The target is a DUF952 domain-containing protein from Kitasatospora.

Target sequence: MILHLAPLDDWLRDPGRPYSATSLLTDGYIHCSPDEPTALAVANVFFAAAPDPLMALLIEEDRVEPMIRWEAPTGDRPPGTAPDVLFPHIYGRLNRTAVVGLEKLERGPDGRWARFLPWS

Starting nanobody, numbered sequentially along its chain: QVQLQESGGGLVQAGGSLRLSCAAAGRSFSDYDMGWFRQAPGKEREFVGTMLSKDGSTYYADSVKGRFIISRDNAKNTVYLQMNSLKPEDTAVYYCAAALNLLAWIRGEAYWGQGTQVTVSS

Co-folded model of the target and the binder:
């Protein structure tokens, strides 16, 4: 199980077609996290100002049609992640059938992303 | 199966308002998350807003927040999109969609209407 963070608007763009994050154009792959603690660290570094709701898509690796590579972070490792963390990168548009669950991120009193809530 | 029919589209001047309706034929959709999407010529279909069945919570695309309002009348099996302060960039074919939850939409398991044209003149 791997996680991808996206605002709701981005995930629902062109919902009849495979999902494409902006990073697919700029970096060549879709960014994912190996677990919730790592995804939360990523949210607070790269999505601190993101509009509500920020979604975490729960992705079943075995259902993903494009190639997945587990790679070291580009540049500095996000604070709060393991020193040797590897990130799953999806090299292509994500087939939506690989998403098996949804969570919403919730901000704490300090305005930082604090936890994941089920989205139903 | 759920069959959806949009109505209420037309030509309107910038700054004007329209209300779109989406009715389900022959079936209650009170258990369905309802959504509105739009597609301008040569562009991808984009999310406009959704209303969740569970608690009636609404979420809107940033481009329409504060201008568009979704409402639902379960007795009439109808969801509405009130569009205020319309801009030329709101010109598109508007689609109603229904799914049992957002995961169903993500998996391509939504029902779609045929669309209704909205044209906003400058």
């Amino acid at each position: 199980m791997i996680l991808h963070l996206a605002p709701l608007d981005d995930w629902l763009r062109d919902p009849g077609r495979p999902y494409s994050a902006t990073s697919l154009l700029t970096d060549g792959y879709i960014h994912c996290s190996p677990d919730e603690p790592t995804a939360l660290a990523v949210a607070n570094v790269f999505f601190a100002a993101a509009p509500d709701p920020l979604m975490a898509l729960l992705i079943e690796e075995d259902r993903v049609e494009p190639m997945i590579r587990w790679e070291a972070p580009t540049g500095d490792r996000p604070p709060g992640t393991a020193p040797d963390v590897l990130f799953p990168h999806i090299y292509g548009r994500l087939n939506r059938t690989a998403v098996v669950g949804l969570e919403k991120l919730e901000r704490g009193p300090d305005g930082r992303w604090a936890r994941f809530l089920p989205w139903s | 199966q759920v069959q959806l029919q949009e109505s209420g589209g037309g030509l309107v001047q910038a700054g004007g308002s329209l209300r779109l309706s989406c009715a389900a034929a022959g079936r209650s959709f009170s258990d369905y998350d309802m959504g509105w999407f739009r597609q301008a010529p040569g562009k991808e279909r984009e999310f406009v807003g959704t209303m969740l069945s569970k608690d009636g919570s609404t979420y809107y695309a940033d481009s329409v927040k504060g201008r568009f309002i979704i409402s639902r009348d379960n007795a009439k099996n109808t969801v509405y999109l009130q569009m205020n302060s319309l801009k030329p960039e709101d010109t598109a074919v508007y689609y109603c969609a229904a799914a049992l939850n957002l995961l169903a939409w993500i998996r391509g398991e939504a029902y779609w209407g045929q669309g209704t044209q909205v044209t906003v003149s400058s």

Every structure and effect described here comes from computer prediction, not from measurement.

What does Ile106→Leu do in the nanobody's CDR3?

Result: Predicted affinity is about the same. Isoleucine rests against the target's Trp11 and Arg96. Leucine keeps both, adds target Val99 and uses its backbone to hydrogen-bond with Arg96. The added contacts bring no clear benefit, and the starting sequence remains the working design.

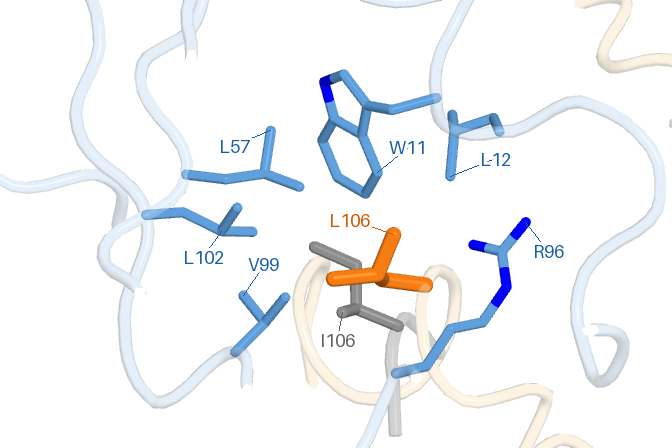
Ile106→Leu near target Trp11, Arg96 and Val99, with the old side chain in gray, the new one in orange and target residues in blue. Here and below, any dashes link polar atoms that lie close in one sampled model; the text goes by what most predictions agree on, which may be fewer bonds.

How does the neighboring substitution Trp105→Leu fare?

Result: The variant is predicted to bind better. Both side chains lie against Leu12 in a target helix, and the nanobody's framework residue Glu44 gains a contact with target Arg13. Leucine may supply the same hydrophobic contact while fitting more easily than the bulky indole. This variant becomes the working design.

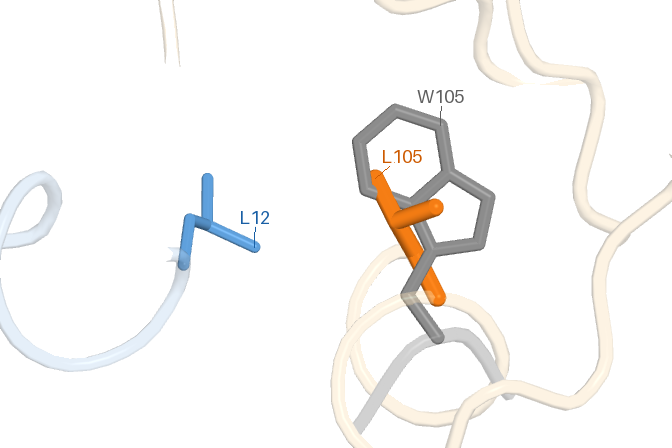
Trp105→Leu beside target Leu12.

What happens with Arg107→Leu, also in CDR3?

Result: The modelled interface deteriorates sharply. Arginine lies against target Arg96 and donates a hydrogen bond to the backbone of target Val99, although it sits near the like charge of target Arg63. With leucine, the prediction finds no reliable placement for the nanobody. Losing that hydrogen bond may cost more than removing the repulsion saves, and Arg107 stays.

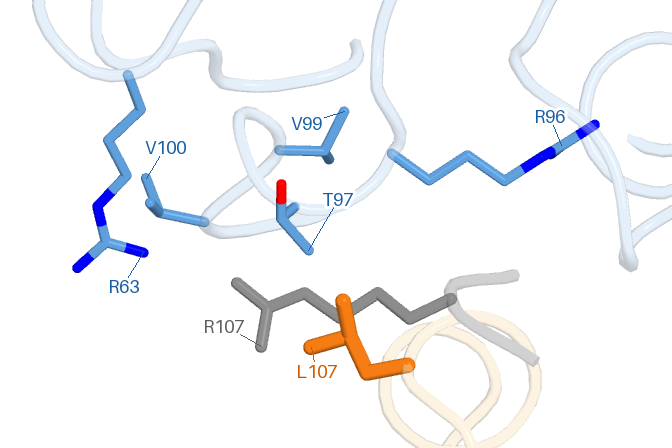
Arg107→Leu with target Arg63, Arg96 and Val99.

What comes of the CDR3 pair Ile106→Gln + Gly108→Phe?

Result: This variant comes out far behind in the prediction and is dropped. In the working design, Ile106 touches the target's Trp11 and Leu102, while Gly108 has no consistent partner. The variant's position on the target is too uncertain to read contacts from. Replacing a flexible glycine with a large ring could distort the loop, but the two effects cannot be separated.

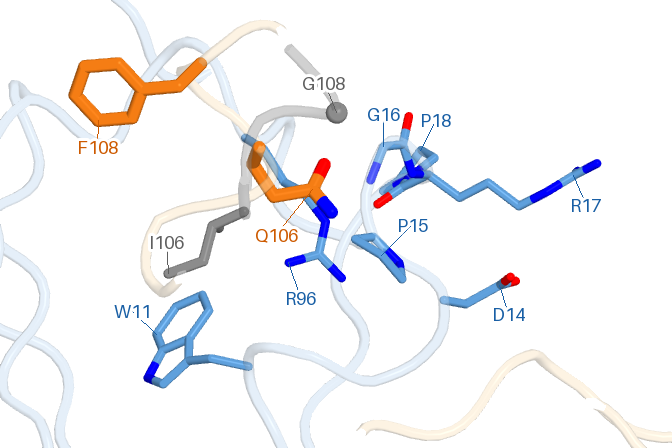
Ile106→Gln + Gly108→Phe, overlaid on the earlier design's pose, near target Trp11, Pro15, Gly16 and Arg96.

How does Ile106→Met compare with the working design?

Result: Predicted affinity is lower. Methionine keeps isoleucine's contact with target Trp11 and trades target Leu102 for Leu12, Pro15 and Arg96, while its backbone hydrogen-bonds to that of target Gly16. The nanobody's Arg45 also reaches target Pro15. These contacts do not explain the decline, a reminder that touching more residues need not mean fitting better. Ile106 is retained.

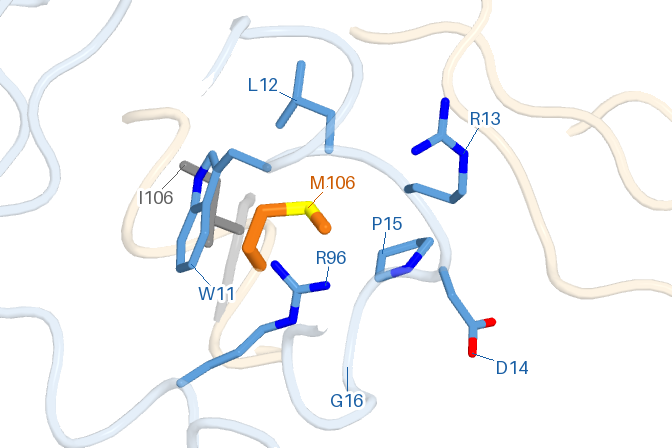
Ile106→Met among target Trp11, Leu12, Pro15, Gly16 and Arg96.

What is the effect of Thr50→Pro + Leu105→Ser, in CDR2 and CDR3?

Result: The variant is predicted to bind much worse. Thr50 has no regular contact with the target, Leu105 covers target Leu12, and after the changes no dependable binding arrangement emerges. Proline could disturb the local backbone, and small, polar serine is a poor partner for a leucine. Either or both may be responsible, and neither is kept.

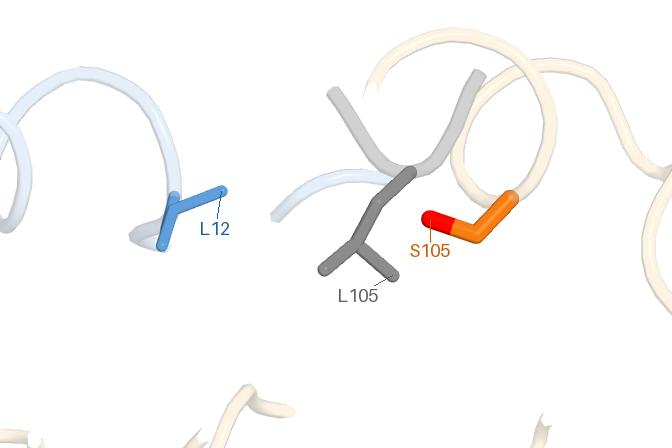
Leu105→Ser next to target Leu12.

What does Leu103→Met change in CDR3?

Result: The prediction is essentially level with the working design. Leucine sits on the target's Val99 and Val100, where a loop runs into a strand. Methionine keeps Val99 and touches target Leu102 instead of Val100. This hydrophobic patch appears to accept either flexible nonpolar side chain, and Leu103 stays.

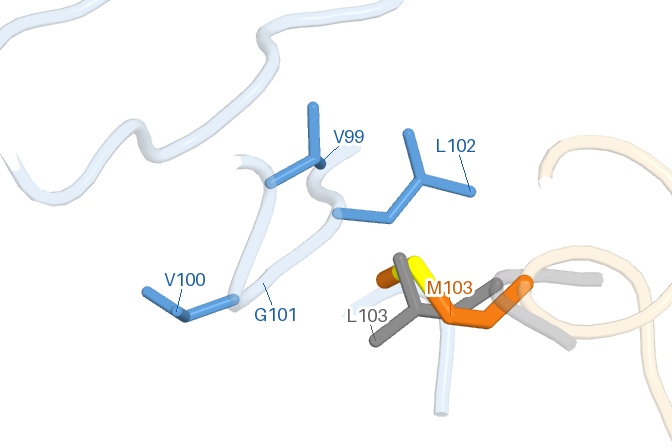
Leu103→Met along target Val99, Val100, Gly101 and Leu102.

How does the nanobody respond to Arg107→Gln?

Result: Predicted affinity is far lower. The prediction no longer settles on a trustworthy complex to compare with arginine's contacts at target Arg96 and the Val99 backbone. Glutamine can donate hydrogen bonds, yet it fares as poorly as leucine, which suggests that arginine's reach or charge matters beyond simple polarity. The working design keeps Arg107.

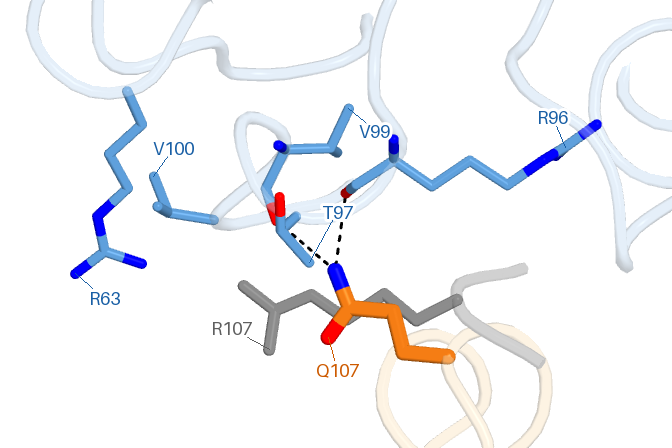
Arg107→Gln with target Arg63, Arg96 and Val99.

What happens with Leu52→Lys in CDR2?

Result: The variant comes out behind in the prediction. Leucine leans on Trp119, near the end of the target chain. Lysine preserves that contact and adds a hydrogen bond to the tryptophan's backbone. The cost of drawing a charged group partly out of water may outweigh the new bond, and the substitution is set aside.

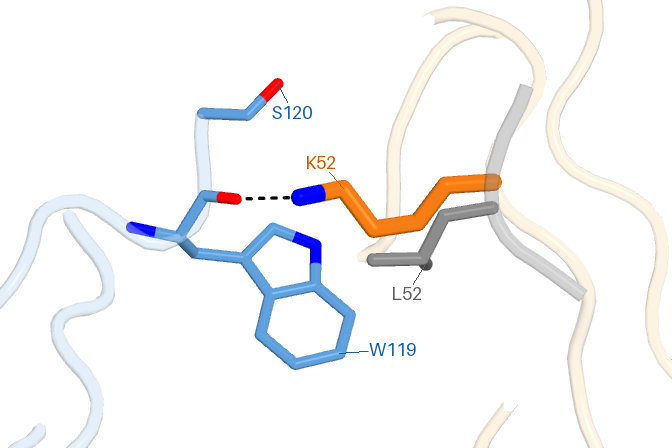
Leu52→Lys beside target Trp119 and Ser120.

And what about Leu52→Tyr?

Result: The modelled interface deteriorates greatly. Where leucine meets target Trp119, tyrosine yields no credible docked structure. An aromatic ring might seem a natural partner for tryptophan, but its size and rigidity may not suit the space available. Leu52 remains in place.

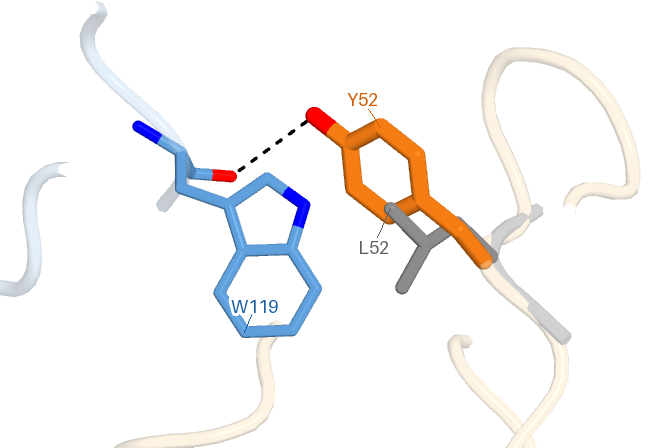
Leu52→Tyr near target Trp119.

What does Ala99→Tyr do near the start of CDR3?

Result: This variant is predicted to bind far better. Neither alanine nor tyrosine makes a lasting contact with the target, so direct contacts do not account for the gain. The larger side chain may brace CDR3 in a shape suited to the target. Tyr99 joins Leu105 in the working design.

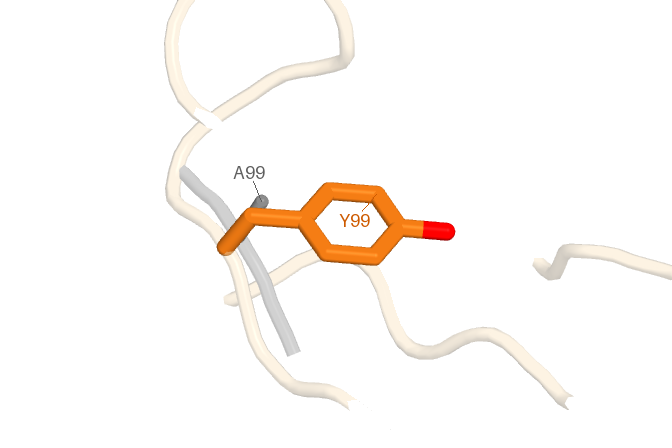
Ala99→Tyr, with no target residue near enough to be drawn.

How does Leu52→Ser fare in this background?

Result: Predicted affinity is lower. Serine gives up leucine's contact with target Trp119 and finds no steady replacement. The nanobody's Tyr59 also leaves Trp119, its Phe47 leaves target Leu8, and its Asp62 loses a backbone hydrogen bond to target Asp9. In exchange, its Tyr59 and Leu102 reach Leu8, and its Glu44 forms a salt bridge with target Arg13. Serine is probably too small to cover the tryptophan, and it is not adopted.

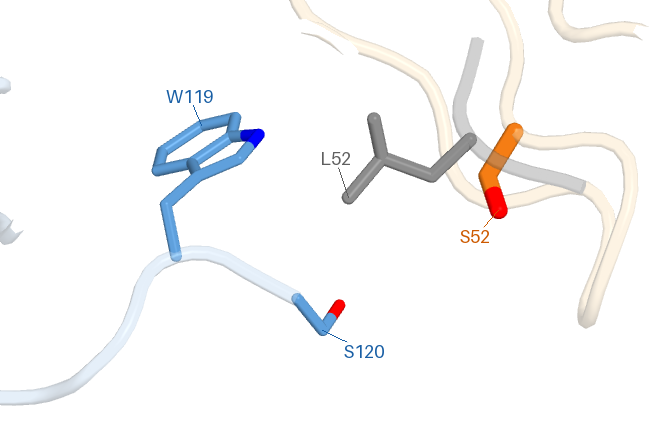
Leu52→Ser beside target Trp119 and Ser120.

What follows from Ser28→Thr + Leu52→Asn, in CDR1 and CDR2?

Result: The pair is predicted to bind worse. Position 28 has no consistent target contact in either form. Asn52 exchanges leucine's packing on target Trp119 for a hydrogen bond to target Ser120. Among other shifts, the nanobody's Glu44 gains a salt bridge with target Arg13, while its Asp62 loses target Asp9 and Pro51. The decline fits a preference for leucine at 52, though Thr28 could contribute. The working design is unchanged.

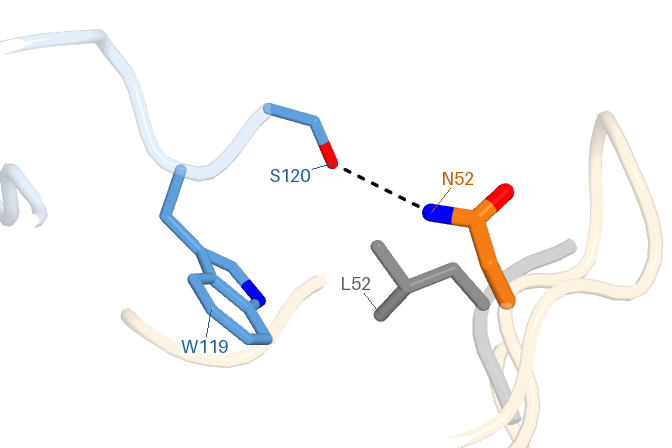
Leu52→Asn beside target Trp119 and Ser120.

What is the effect of Asn101→Asp in CDR3?

Result: The modelled interface improves. Neither residue engages the target steadily, but the nanobody's Leu105 gains a contact with Pro15 in a target loop. Aspartate adds a negative charge with little change in size, so it may act indirectly by adjusting how CDR3 sits. Asp101 is carried into the working design.

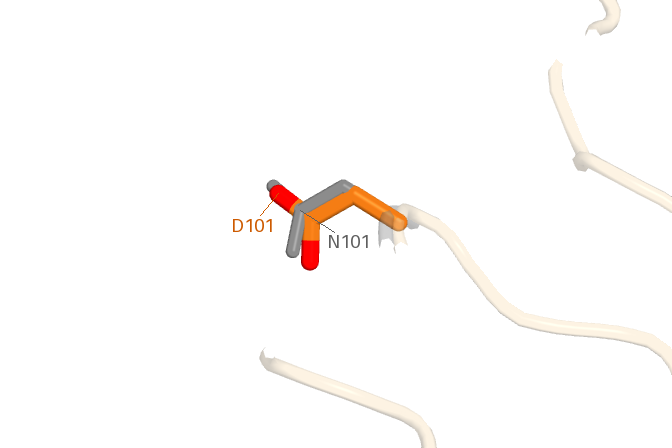
Asn101→Asp, with no target residue within drawing range.

What happens with Leu102→Trp in the nanobody's CDR3?

Result: The variant falls far behind in the prediction. Leucine touches the target's Leu12, Leu102 and Trp119. Tryptophan keeps the latter two and swaps Leu12 for Leu8. Nanobody residues 105 and 106 gain contacts, but Phe47, Leu52 and Tyr59 lose theirs with target Leu8, Trp119 and Pro53, respectively. The large ring plausibly wedges that side of the interface apart, so leucine is retained.

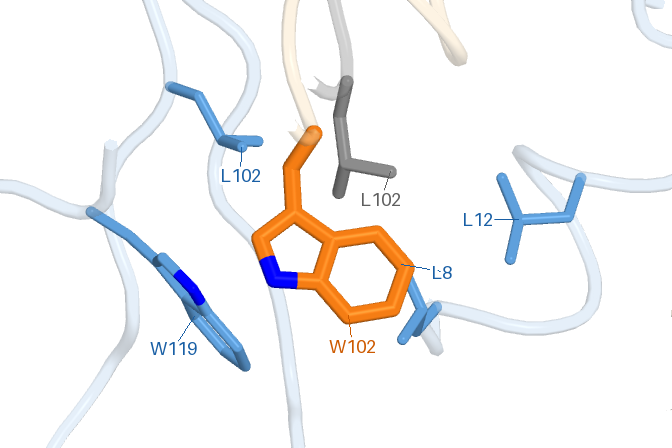
Leu102→Trp among target Leu8, Leu12, Leu102 and Trp119.

What comes of Tyr59→Thr + Ile106→Gln, in CDR2 and CDR3?

Result: Predicted affinity is higher. Thr59 keeps tyrosine's contacts with target Pro53 and Trp119 but loses its hydrogen bond to target Lys104. Gln106 keeps isoleucine's contacts with target Trp11 and Arg96, adds Pro15, and hydrogen-bonds to Arg96 and the backbones of target Trp11 and Gly16. The nanobody's Leu52 gains target Ser120 and its Leu103 gains Trp11. Its Arg107 loses both the bond to target Val99 and the closeness to target Arg63.

Glutamine's amide appears well matched to the polar groups around it, although neither substitution is tested alone. Its poor showing alongside Phe108 may therefore reflect that partner or the earlier background. Both substitutions enter the working design.

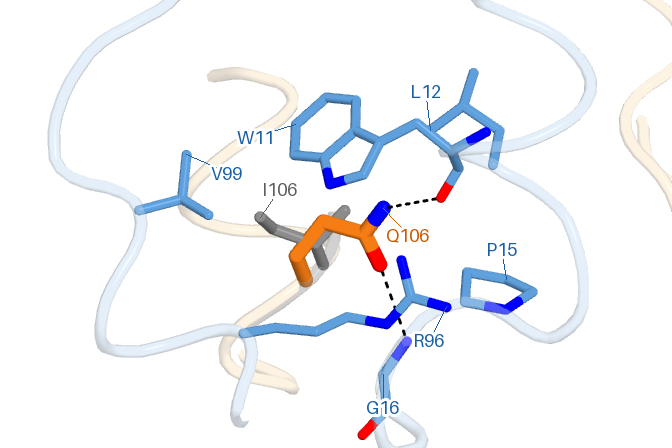
Ile106→Gln among target Trp11, Pro15, Gly16 and Arg96.

What does Thr50→Arg do in CDR2?

Result: The variant is predicted to bind much worse. Threonine only grazes target Trp119, whereas arginine presses against it. The nanobody's Thr59 loses Trp119 and its Leu102 loses target Trp11 and Leu12, although its Glu44 gains a salt bridge with target Arg13. A long, charged side chain may displace its neighbors from this hydrophobic surface. Thr50 stays.

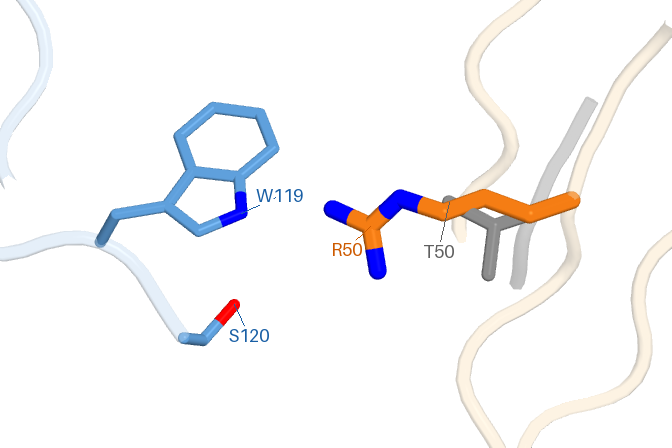
Thr50→Arg beside target Trp119 and Ser120.

How does Leu52→Val + Leu103→Phe fare, in CDR2 and CDR3?

Result: Predicted affinity drops steeply. In the working design, Leu52 touches target Ser120, and Leu103 lies across target Trp11, Val99, Val100 and Gly101. The variant cannot be placed on the target with any certainty. Valine may be too short or phenylalanine too bulky, but their shares of the loss are unknown. Neither is carried forward.

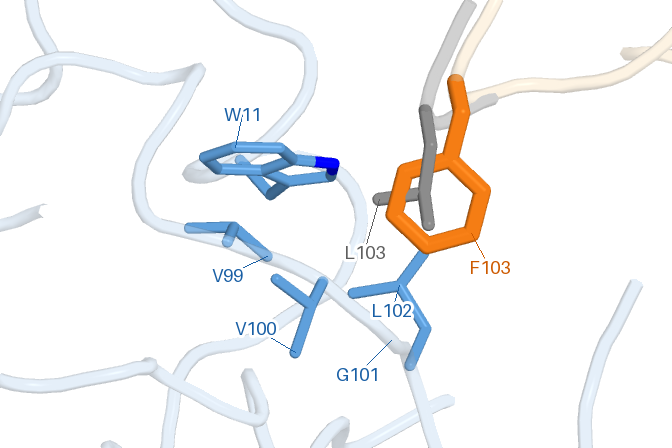
Leu103→Phe near target Trp11, Val99, Val100 and Gly101.

The best design overall carries Tyr59→Thr + Ala99→Tyr + Asn101→Asp + Trp105→Leu + Ile106→Gln. It is predicted to bind far better than the starting nanobody, and its interface is modelled with confidence.

Final sequence: QVQLQESGGGLVQAGGSLRLSCAAAGRSFSDYDMGWFRQAPGKEREFVGTMLSKDGSTTYADSVKGRFIISRDNAKNTVYLQMNSLKPEDTAVYYCAAYLDLLALQRGEAYWGQGTQVTVSS

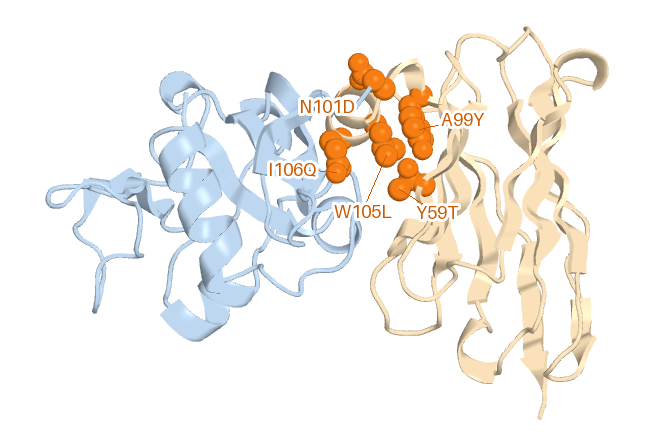
The whole final complex, with the target in pale blue, the nanobody in pale orange and the side chains that differ from the start as orange spheres.

Against this target, the predictions favor medium-sized hydrophobic side chains in CDR3. The nanobody's Leu102 bridges target Trp11, Leu12, Leu102 and Trp119. Its Leu103, where methionine is tolerated, covers target Trp11 and Val99 through Gly101, and its Leu105 meets target Pro15. Glutamine at 106, together with threonine at 59, is favored and supplies hydrogen bonds around target Trp11, Gly16 and Arg96. In CDR2, Leu52 and Thr59 meet the end of the target chain at Ser120 and Trp119, and no replacement tried for Leu52 matches it.

The nanobody's framework carries part of the modelled interface too. Phe47 covers target Leu8 and Leu12, Phe37 and Trp112 meet target Pro15, and Arg45, Asp62 and Lys65 hydrogen-bond to target Asp14, Asp9 and Asp52, respectively. The predictions also favor Tyr99 and Asp101 in the nanobody, though neither has a steady target contact.

The substitutions to avoid, by these predictions, are arginine at 50, tryptophan at 102, methionine at 106, and tyrosine, lysine or a small polar residue at 52. Arg107 is safest left alone, since both replacements fare very poorly, even though it makes no steady target contact in the final model.